The target is an endonuclease/exonuclease/phosphatase domain-containing protein from Hibiscus trionum.

Target sequence: MRLLSWNVWGLGKPRTVGRLRDFLRDVNPSVVFLIETKLHTDEMMKVRKRCGFPNGVEVGSRGRSGGLCLGWRDGCQISLRSFSVRHIDFMVFDDGSGRGGVALVFIELRRNKIGGHRGTCYDS

Starting nanobody, numbered sequentially along the chain: DVQLQESGGGLVQAGGSLRLSCAASGSTSSIFLMGWWRQAPGKEREFVARILKNGITELADSVKGRFTISIDSAENTLALQMNRLKPEDTAVYYCFAQTSRQYWGQGTQVTVSS

Here is the predicted structure of the unmutated complex.
């Protein structure tokens, strides 16, 4: 299972969404975590599904700032434990047993300093 | 599997109130949030409100201060209290539950006349 964390720096334009889809196709993650989506919850849900992630949870941006999205493909066993404007806390389970899992907490750091690292890919 | 059944929709005059309910059945122990989305004619489905099992809520800006979401302490029954209704609140309201998958109800019509 492959997990990608990615700062998208806004998804308000169709070209930006197209670039995200291309990148996700190349990386081919099972679970994606997006930050700085700058979309409301309903908008982000549509983009997530368009990018090939039928399952997920969105935390809408406040105004034109922030925004989180966790998305996962069919067959992944995900349980959300909590979320806020800056984090999503979830478990990924070994399919079939329902026993044991890996807990993951993705936290968006404060945006007072713009630039730098755009994303991280985790392989299991 | 989870099955969702909405009730409480209807016709109401602007300024009025309605209370929607959603009963969940099936594998309900795996639900970690529930909520409401709505779809007006000719528009895409939009987020209204949601609540986590631990009581944390989120409401869309357009309904904040007018709508309240809650879960009955008896479990698995979601409610949406809609006050000071406006004609733009007219839509089919869908109950939503999240496990590792998303589950949707069949929808209940809310019509607000001016």
């Amino acid at each position: 299972m492959r997990l990608l964390s990615w700062n998208v720096w806004g998804l308000g334009k169709p070209r930006t969404v197209g670039r995200l889809r291309d990148f996700l196709r190349d990386v081919n993650p099972s679970v994606v975590f997006l930050i700085e989506t700058k979309l409301h919850t309903d908008e982000m849900m549509k983009v997530r599904k368009r990018c090939g992630f039928p399952n997920g949870v969105e935390v809408g941006s406040r105004g034109r700032s922030g925004g989180l999205c966790l998305g996962w493909r069919d067959g992944c066993q995900i349980s959300l434990r909590s979320f806020s404007v800056r984090h999503i806390d979830f478990m990924v389970f070994d399919d079939g047993s329902g026993r044991g899992g890996v807990a993951l907490v993705f936290i968006e750091l404060r945006r007072n300093k713009i630039g730098g690292h755009r994303g991280t890919c985790y392989d299991s | 599997d989870v099955q969702l059944q909405e009730s409480g929709g209807g016709l109401v005059q602007a300024g009025g109130s309605l209370r929607l309910s959603c009963a969940a059945s099936g594998s309900t122990s795996s639900i970690f949030l529930m909520g409401w989305w709505r779809q007006a004619p000719g528009k895409e489905r939009e987020f209204v409100a949601r609540i986590l099992k631990n009581g944390i809520t989120e409401l869309a800006d357009s309904v904040k201060g007018r709508f309240t979401i809650s879960i009955d302490s008896a479990e698995n029954t979601l409610a949406l209290q809609m006050n000071r209704l406006k004609p733009e609140d007219t839509a089919v309201y869908y109950c939503f539950a999240q496990t590792s998958r998303q589950y949707w109800g069949q929808g209940t019509q809310v019509t607000v006349s001016s």

Every structure and binding verdict here comes from computation rather than measurement.

Is the binder variant L52I with I56S a gain, a loss or neutral for binding? Both edits lie in CDR2, and the starting design, our incumbent, has no reliable pose to show what the old residues touch.

Prediction: Neutral. Reshaping one aliphatic side chain and making another small and polar leaves the pose unresolved, and the incumbent stays.

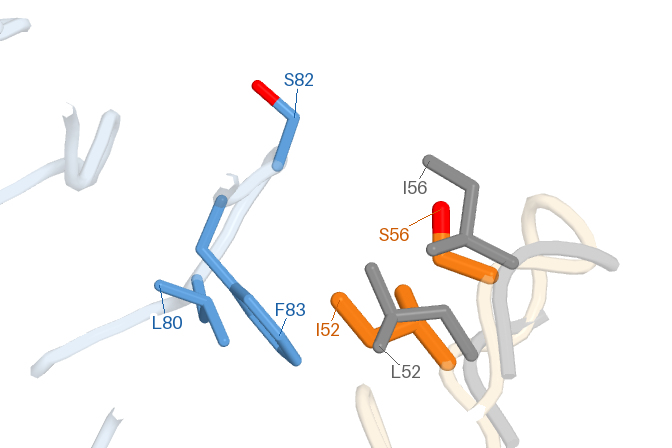
Binder edits L52I and I56S with target L80, S82 and F83, the old side chains gray, the new orange and the target's blue. These views use one predicted model apiece and draw its polar contacts as dashes; a bond that most other predictions lack is treated as absent in the text.

True or false: F32H, I56L and Q102Y, one edit in each CDR, would cost the binder some of its binding?

Prediction: True, some binding is lost. Neither design can be placed on the target with confidence, so contacts cannot tell us why.

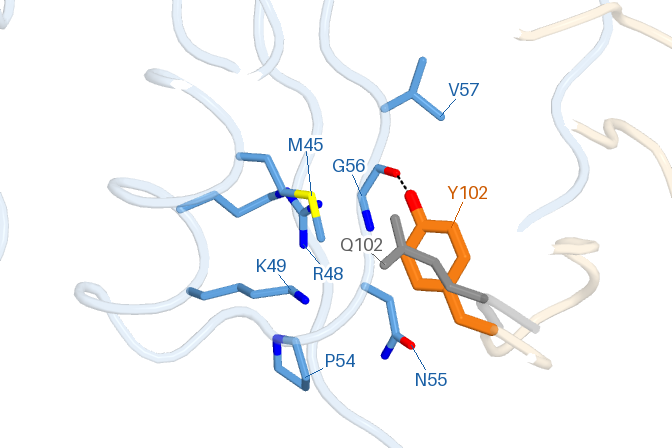
Binder edit Q102Y with target M45, R48, K49 and N55.

Can you tell me if L52I with N54Q compromises binding? Both are conservative CDR2 edits at positions with no established contacts.

Prediction: No, binding is about the same. An isomer of leucine and a longer amide still yield no dependable pose, and neither is kept.

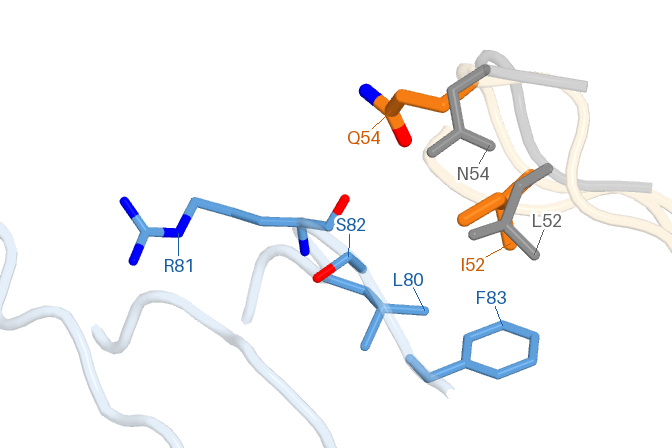
Binder edits L52I and N54Q with target L80, R81, S82 and F83.

Would you expect S100H with Q102Y to loosen the binder's hold? These put aromatic rings in place of two polar CDR3 side chains whose partners are unknown.

Prediction: Yes, it loosens. The pose remains uncertain. Both losing variants so far contain Q102Y, but neither tests it alone.

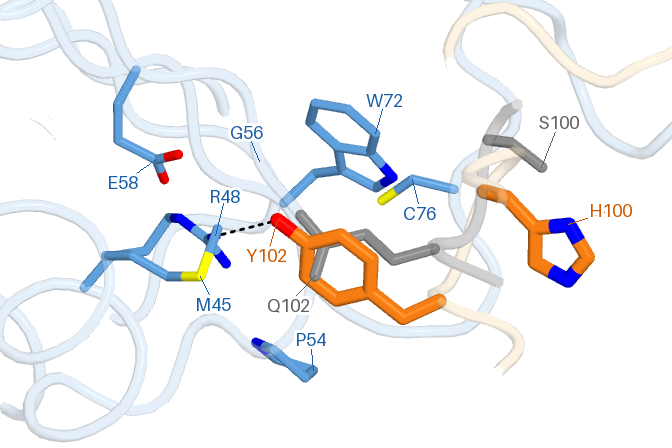
Binder edits Q102Y and S100H with target M45, R48, W72 and C76.

Would F32Y, R50Y and S100E disrupt binding? On the still unplaced incumbent, they add a hydroxyl to CDR1, remove a positive charge from CDR2 and give CDR3 a negative one.

Prediction: Yes, binding is weakened. With no trustworthy pose, we cannot separate the effect of charge from that of shape.

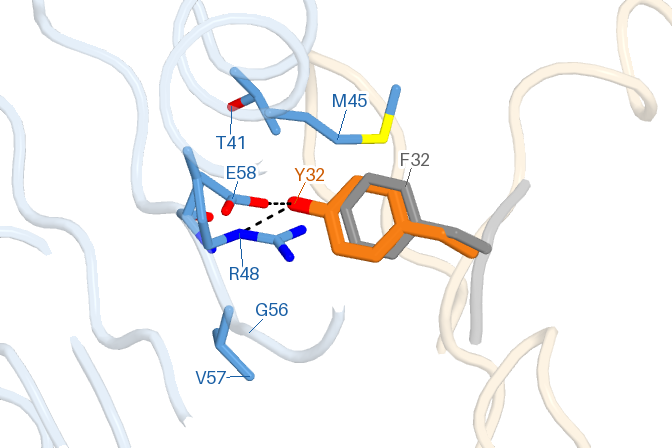
Binder edit F32Y with target T41, M45 and V57, the old binder laid onto the new pose.

Is L33M with S100N likely to strengthen binding? The CDR1 position stays hydrophobic and the CDR3 position stays polar, and neither has a known partner.

Prediction: No, probably neutral. The binder again finds no settled position, so the starting design remains the incumbent.

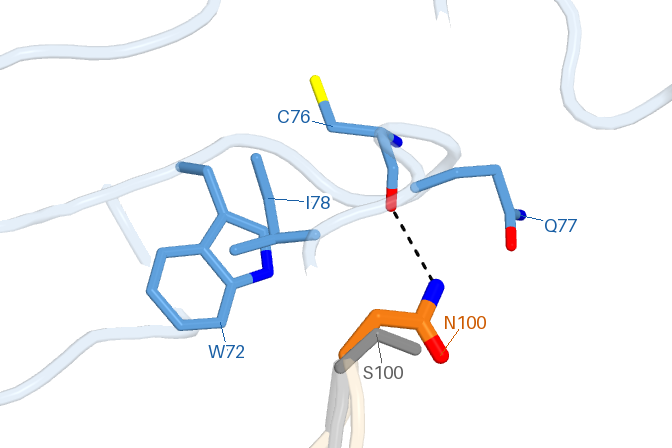
Binder edit S100N with target W72, C76, Q77 and I78.

How would you label F32S, L52W and S100G: gain, loss or neutral? With no contacts to guide you, consider that CDR1 gives up a ring, CDR2 acquires a bulky one and CDR3 becomes more flexible.

Prediction: Loss. No credible pose emerges to explain it, and the edits are dropped.

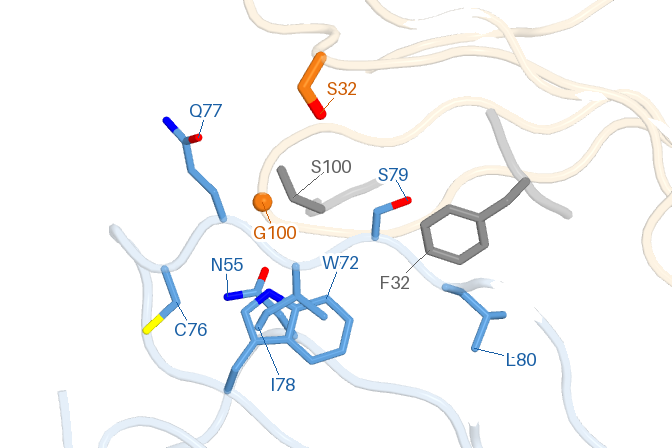
Binder edits S100G and F32S with target W72, I78, S79 and L80.

True or false: F32M, R101K and Q102E would cost some binding? The old residues have no assignable contacts. CDR1 trades a rigid ring for a flexible hydrophobic chain, while CDR3 swaps one base for another and acquires an acid.

Prediction: False; binding improves greatly, and this variant becomes the incumbent. There is now a credible pose. Binder M32 nestles against target V57, W72, I78, S79 and L80, binder E102 forms a salt bridge with target K49, and binder K101 only grazes target N55. Methionine plausibly moulds to this largely hydrophobic patch while the charge pair helps orient the binder, though the three edits share the credit.

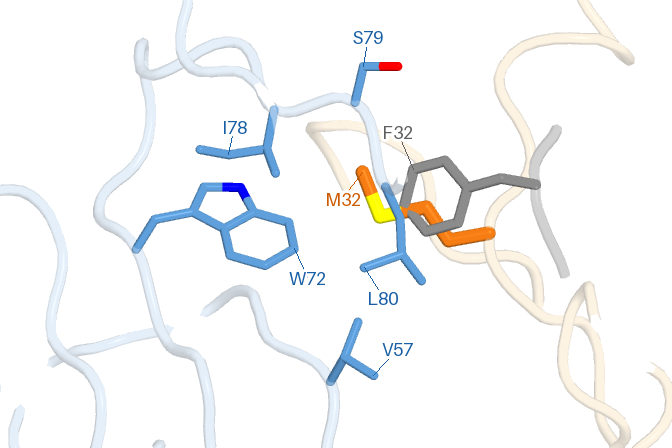
Binder edit F32M with target V57, W72, I78, S79 and L80.

Can you tell me if L33I, N54V and S100I compromise binding? Binder L33 rests on target V57, and binder N54 lies against target F83 and hydrogen bonds to its backbone. Binder S100 touches target Q77 and makes backbone-mediated hydrogen bonds with target W72 and I78.

Prediction: Yes, binding is badly compromised. The pose is no longer reliable. All three new residues branch close to the backbone, which may crowd the loops, and two polar side chains are gone.

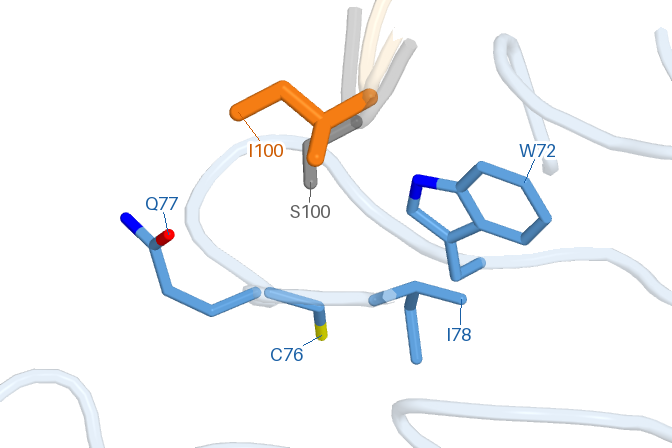
Binder edit S100I with target W72, C76, Q77 and I78.

Would you expect E58P, Q98M and E102Y to loosen the hold? In CDR2, binder E58 hydrogen bonds to target T41. In CDR3, Q98 hydrogen bonds to target N55 and leans on target W72, while E102 pairs with target K49.

Prediction: Yes, it loosens sharply. The variant has no convincing placement. Removing three polar interactions at once is a likely cause, and proline may also strain the backbone.

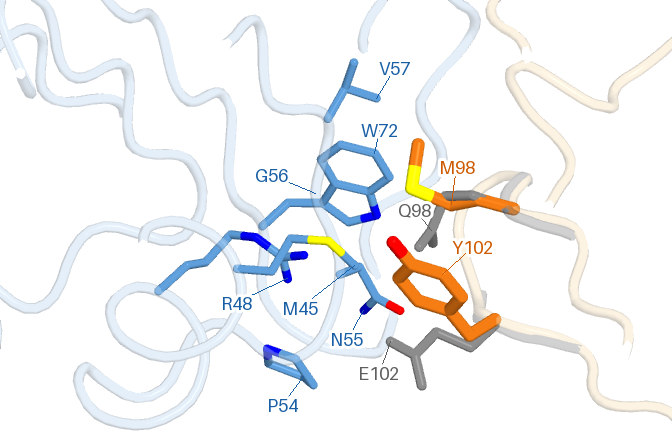
Binder edits E102Y and Q98M with target R48, N55 and W72, the variant laid onto the incumbent's pose.

Would L33I, K53S and S100T disrupt binding? Binder L33 meets target V57, K53 in CDR2 brushes target L80 and F83, and binder S100 engages target W72, Q77 and I78.

Prediction: Yes, binding is severely disrupted. The pose becomes uncertain even though threonine preserves a hydroxyl. Branching at binder positions 33 and 100 has now accompanied two large losses, which suggests a poor fit at one or both, but K53S may contribute.

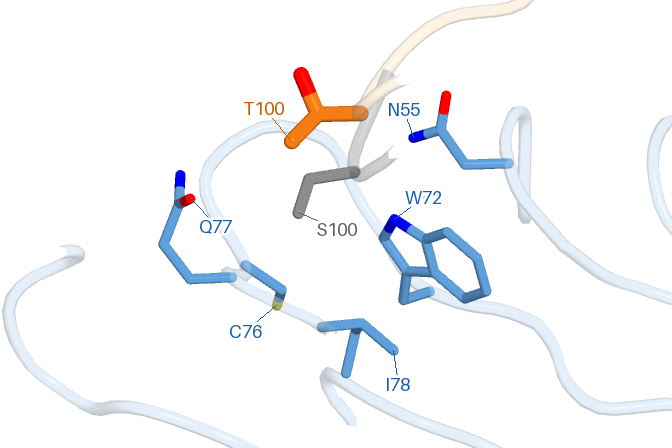
Binder edit S100T with target N55, W72, Q77 and I78.

Are R50H, N54Q and I56S, all in CDR2, likely to strengthen binding? Binder R50 touches target T41 and holds target E58 by a salt bridge and a hydrogen bond to its backbone. Binder N54 bonds to the backbone of target F83, a residue that binder I56 scarcely reaches.

Prediction: Yes, likely, and this is the new incumbent. The pose shifts. Binder H50 gives up the salt bridge but keeps the backbone bond and meets target F83. Binder S56 sits against target S82 and F83 and takes over the bond to the latter's backbone, leaving binder Q54 just skimming target R81.

The framework joins in, with W37 on target D42, F47 on target T41 and E44 forming a salt bridge to target K46. Meanwhile binder Q98 leaves target N55, and binder E58 loses its packing against target T41. Smaller residues at 50 and 56 may let the binder seat more fully. I56S and N54Q each appear in an earlier neutral variant, so any benefit from them probably depends on context.

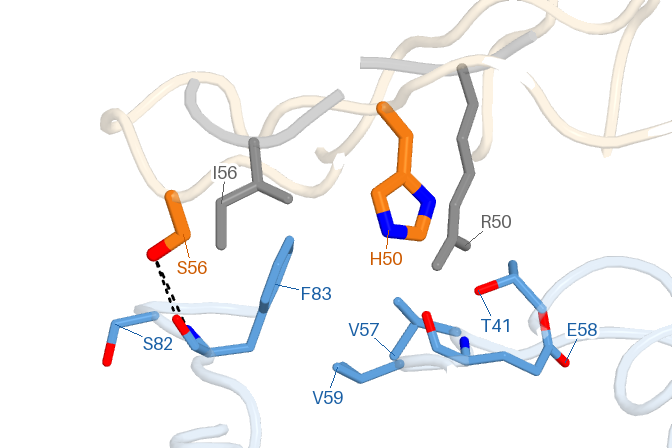
Binder edits R50H and I56S with target T41, E58, S82 and F83.

Gain, loss or neutral: where do L52Q, S56L and S100A fall? Binder L52 lies across target L80, S82 and F83, binder S56 bonds to the backbone of target F83, and the backbone of binder S100 now bonds to target N55.

Prediction: Loss, and a large one. The binder can no longer be placed confidently. Glutamine may suit the hydrophobic patch poorly, and leucine cannot supply serine's side-chain hydrogen bond.

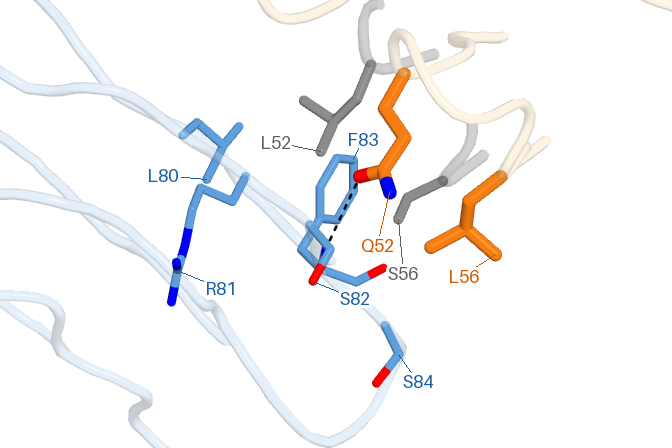
Binder edits L52Q and S56L with target L80, S82 and F83.

True or false: M32Q with F96V would cost some binding? Binder M32 presses against target W72, I78 and L80, and F96 in CDR3 against target M45.

Prediction: True, much of the binding is lost. Binder Q32 touches target S79 and hydrogen bonds to the backbones of target I78 and L80, while binder V96 makes no lasting contact. The new bonds apparently fail to repay the hydrophobic packing surrendered at two sites.

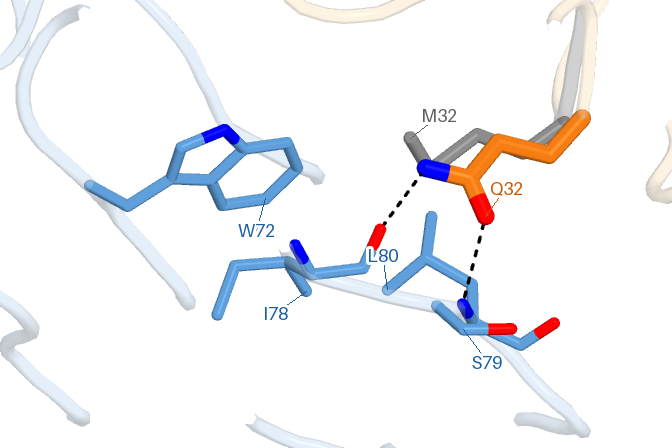
Binder edit M32Q with target W72, I78, S79 and L80.

Can you tell me if F96Y with T99G compromises binding? In CDR3, F96 contacts target M45, and T99 makes only glancing contact with target W72.

Prediction: It doesn't; it strengthens it, and both edits pass into the incumbent. Binder Y96 stays on target M45, and binder G99 has no persistent partner. Nearby, binder Q98 recovers its packing and hydrogen bond with target N55 and adds a bond to the backbone of target G56. Glycine may free the loop to make these contacts, although its effect cannot be separated from tyrosine's.

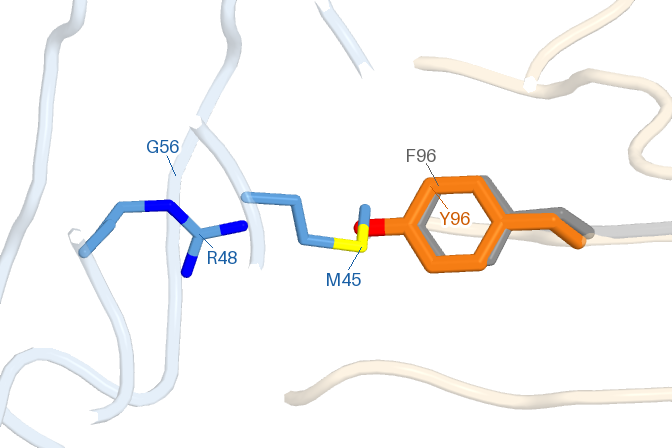
Binder edit F96Y with target M45, R48 and G56.

Would you expect Q54S, E58Y and Y96F to loosen the hold? Binder Q54 grazes target L80 and R81, and binder Y96 rests on target M45. Binder E58 lies against target V59 and F83, hydrogen bonding to target T41 and the backbone of target G60.

Prediction: Yes, it loosens greatly. Binder Y58 reaches target R62 but lacks the bond to target T41, binder F96 hardly meets target M45, and binder H50 loses its bond to the target E58 backbone. These losses seem to outweigh additions such as a bond from binder S54 to the target R81 backbone and a salt bridge from binder E102 to target R48.

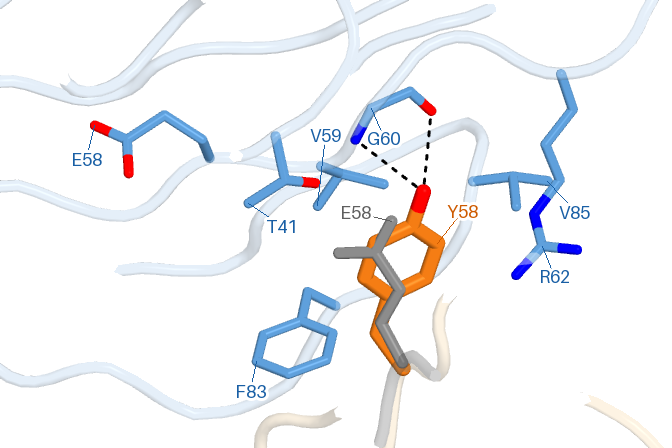
Binder edit E58Y with target T41, V59, G60, R62 and F83.

Would E58L, S100N and E102Q disrupt binding? Binder E58 bonds to target T41 and G60, binder S100 lightly touches target N55, and binder E102 pairs with target K49.

Prediction: Yes, binding is heavily disrupted, and the incumbent stands. No dependable pose survives. Removing both acids, and with them hydrogen bonds and a salt bridge, is a plausible reason.

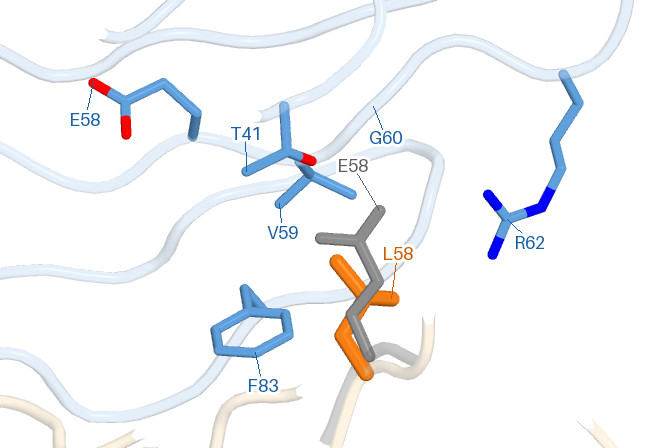
Binder edit E58L with target T41, V59, G60 and F83, the variant laid onto the incumbent's pose.

The best design overall carries F32M, R50H, N54Q, I56S, F96Y, T99G, R101K and Q102E. It has a confidently modelled interface and is predicted to bind far better than the start.

Final sequence: DVQLQESGGGLVQAGGSLRLSCAASGSTSSIMLMGWWRQAPGKEREFVAHILKQGSTELADSVKGRFTISIDSAENTLALQMNRLKPEDTAVYYCYAQGSKEYWGQGTQVTVSS

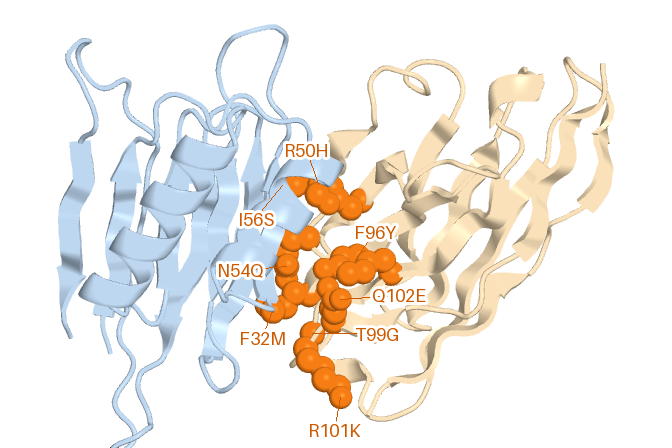
The whole final complex, target pale blue and binder pale orange, with side chains that differ from the start as orange spheres.

So what does this target want from a binder? The edits come in groups, so each preference is an inference. The predictions favor hydrophobic side chains on its hydrophobic patches: a flexible methionine at binder position 32 against target W72, I78 and L80, leucine at 33 on target V57, leucine at 52 on target L80 and F83, and an aromatic ring at 96, preferably tyrosine, on target M45. Framework W37 and F47 extend the contact along the target helix at T41 and D42.

Around this packing, the predictions favor polar residues that reach the target's backbone: binder H50 to target E58, a small S56 to target F83, binder E58 to target G60, and binder Q98 to target G56. The last two also hydrogen bond to target T41 and N55, respectively. Acids at binder positions 44 and 102 complement target K46 and K49.

The predictions argue against polar replacements at binder positions 32 and 52, leucine at 56, a small side chain at 96, branching near the backbone at 33 and 100, and giving up the glutamate at 58 or 102.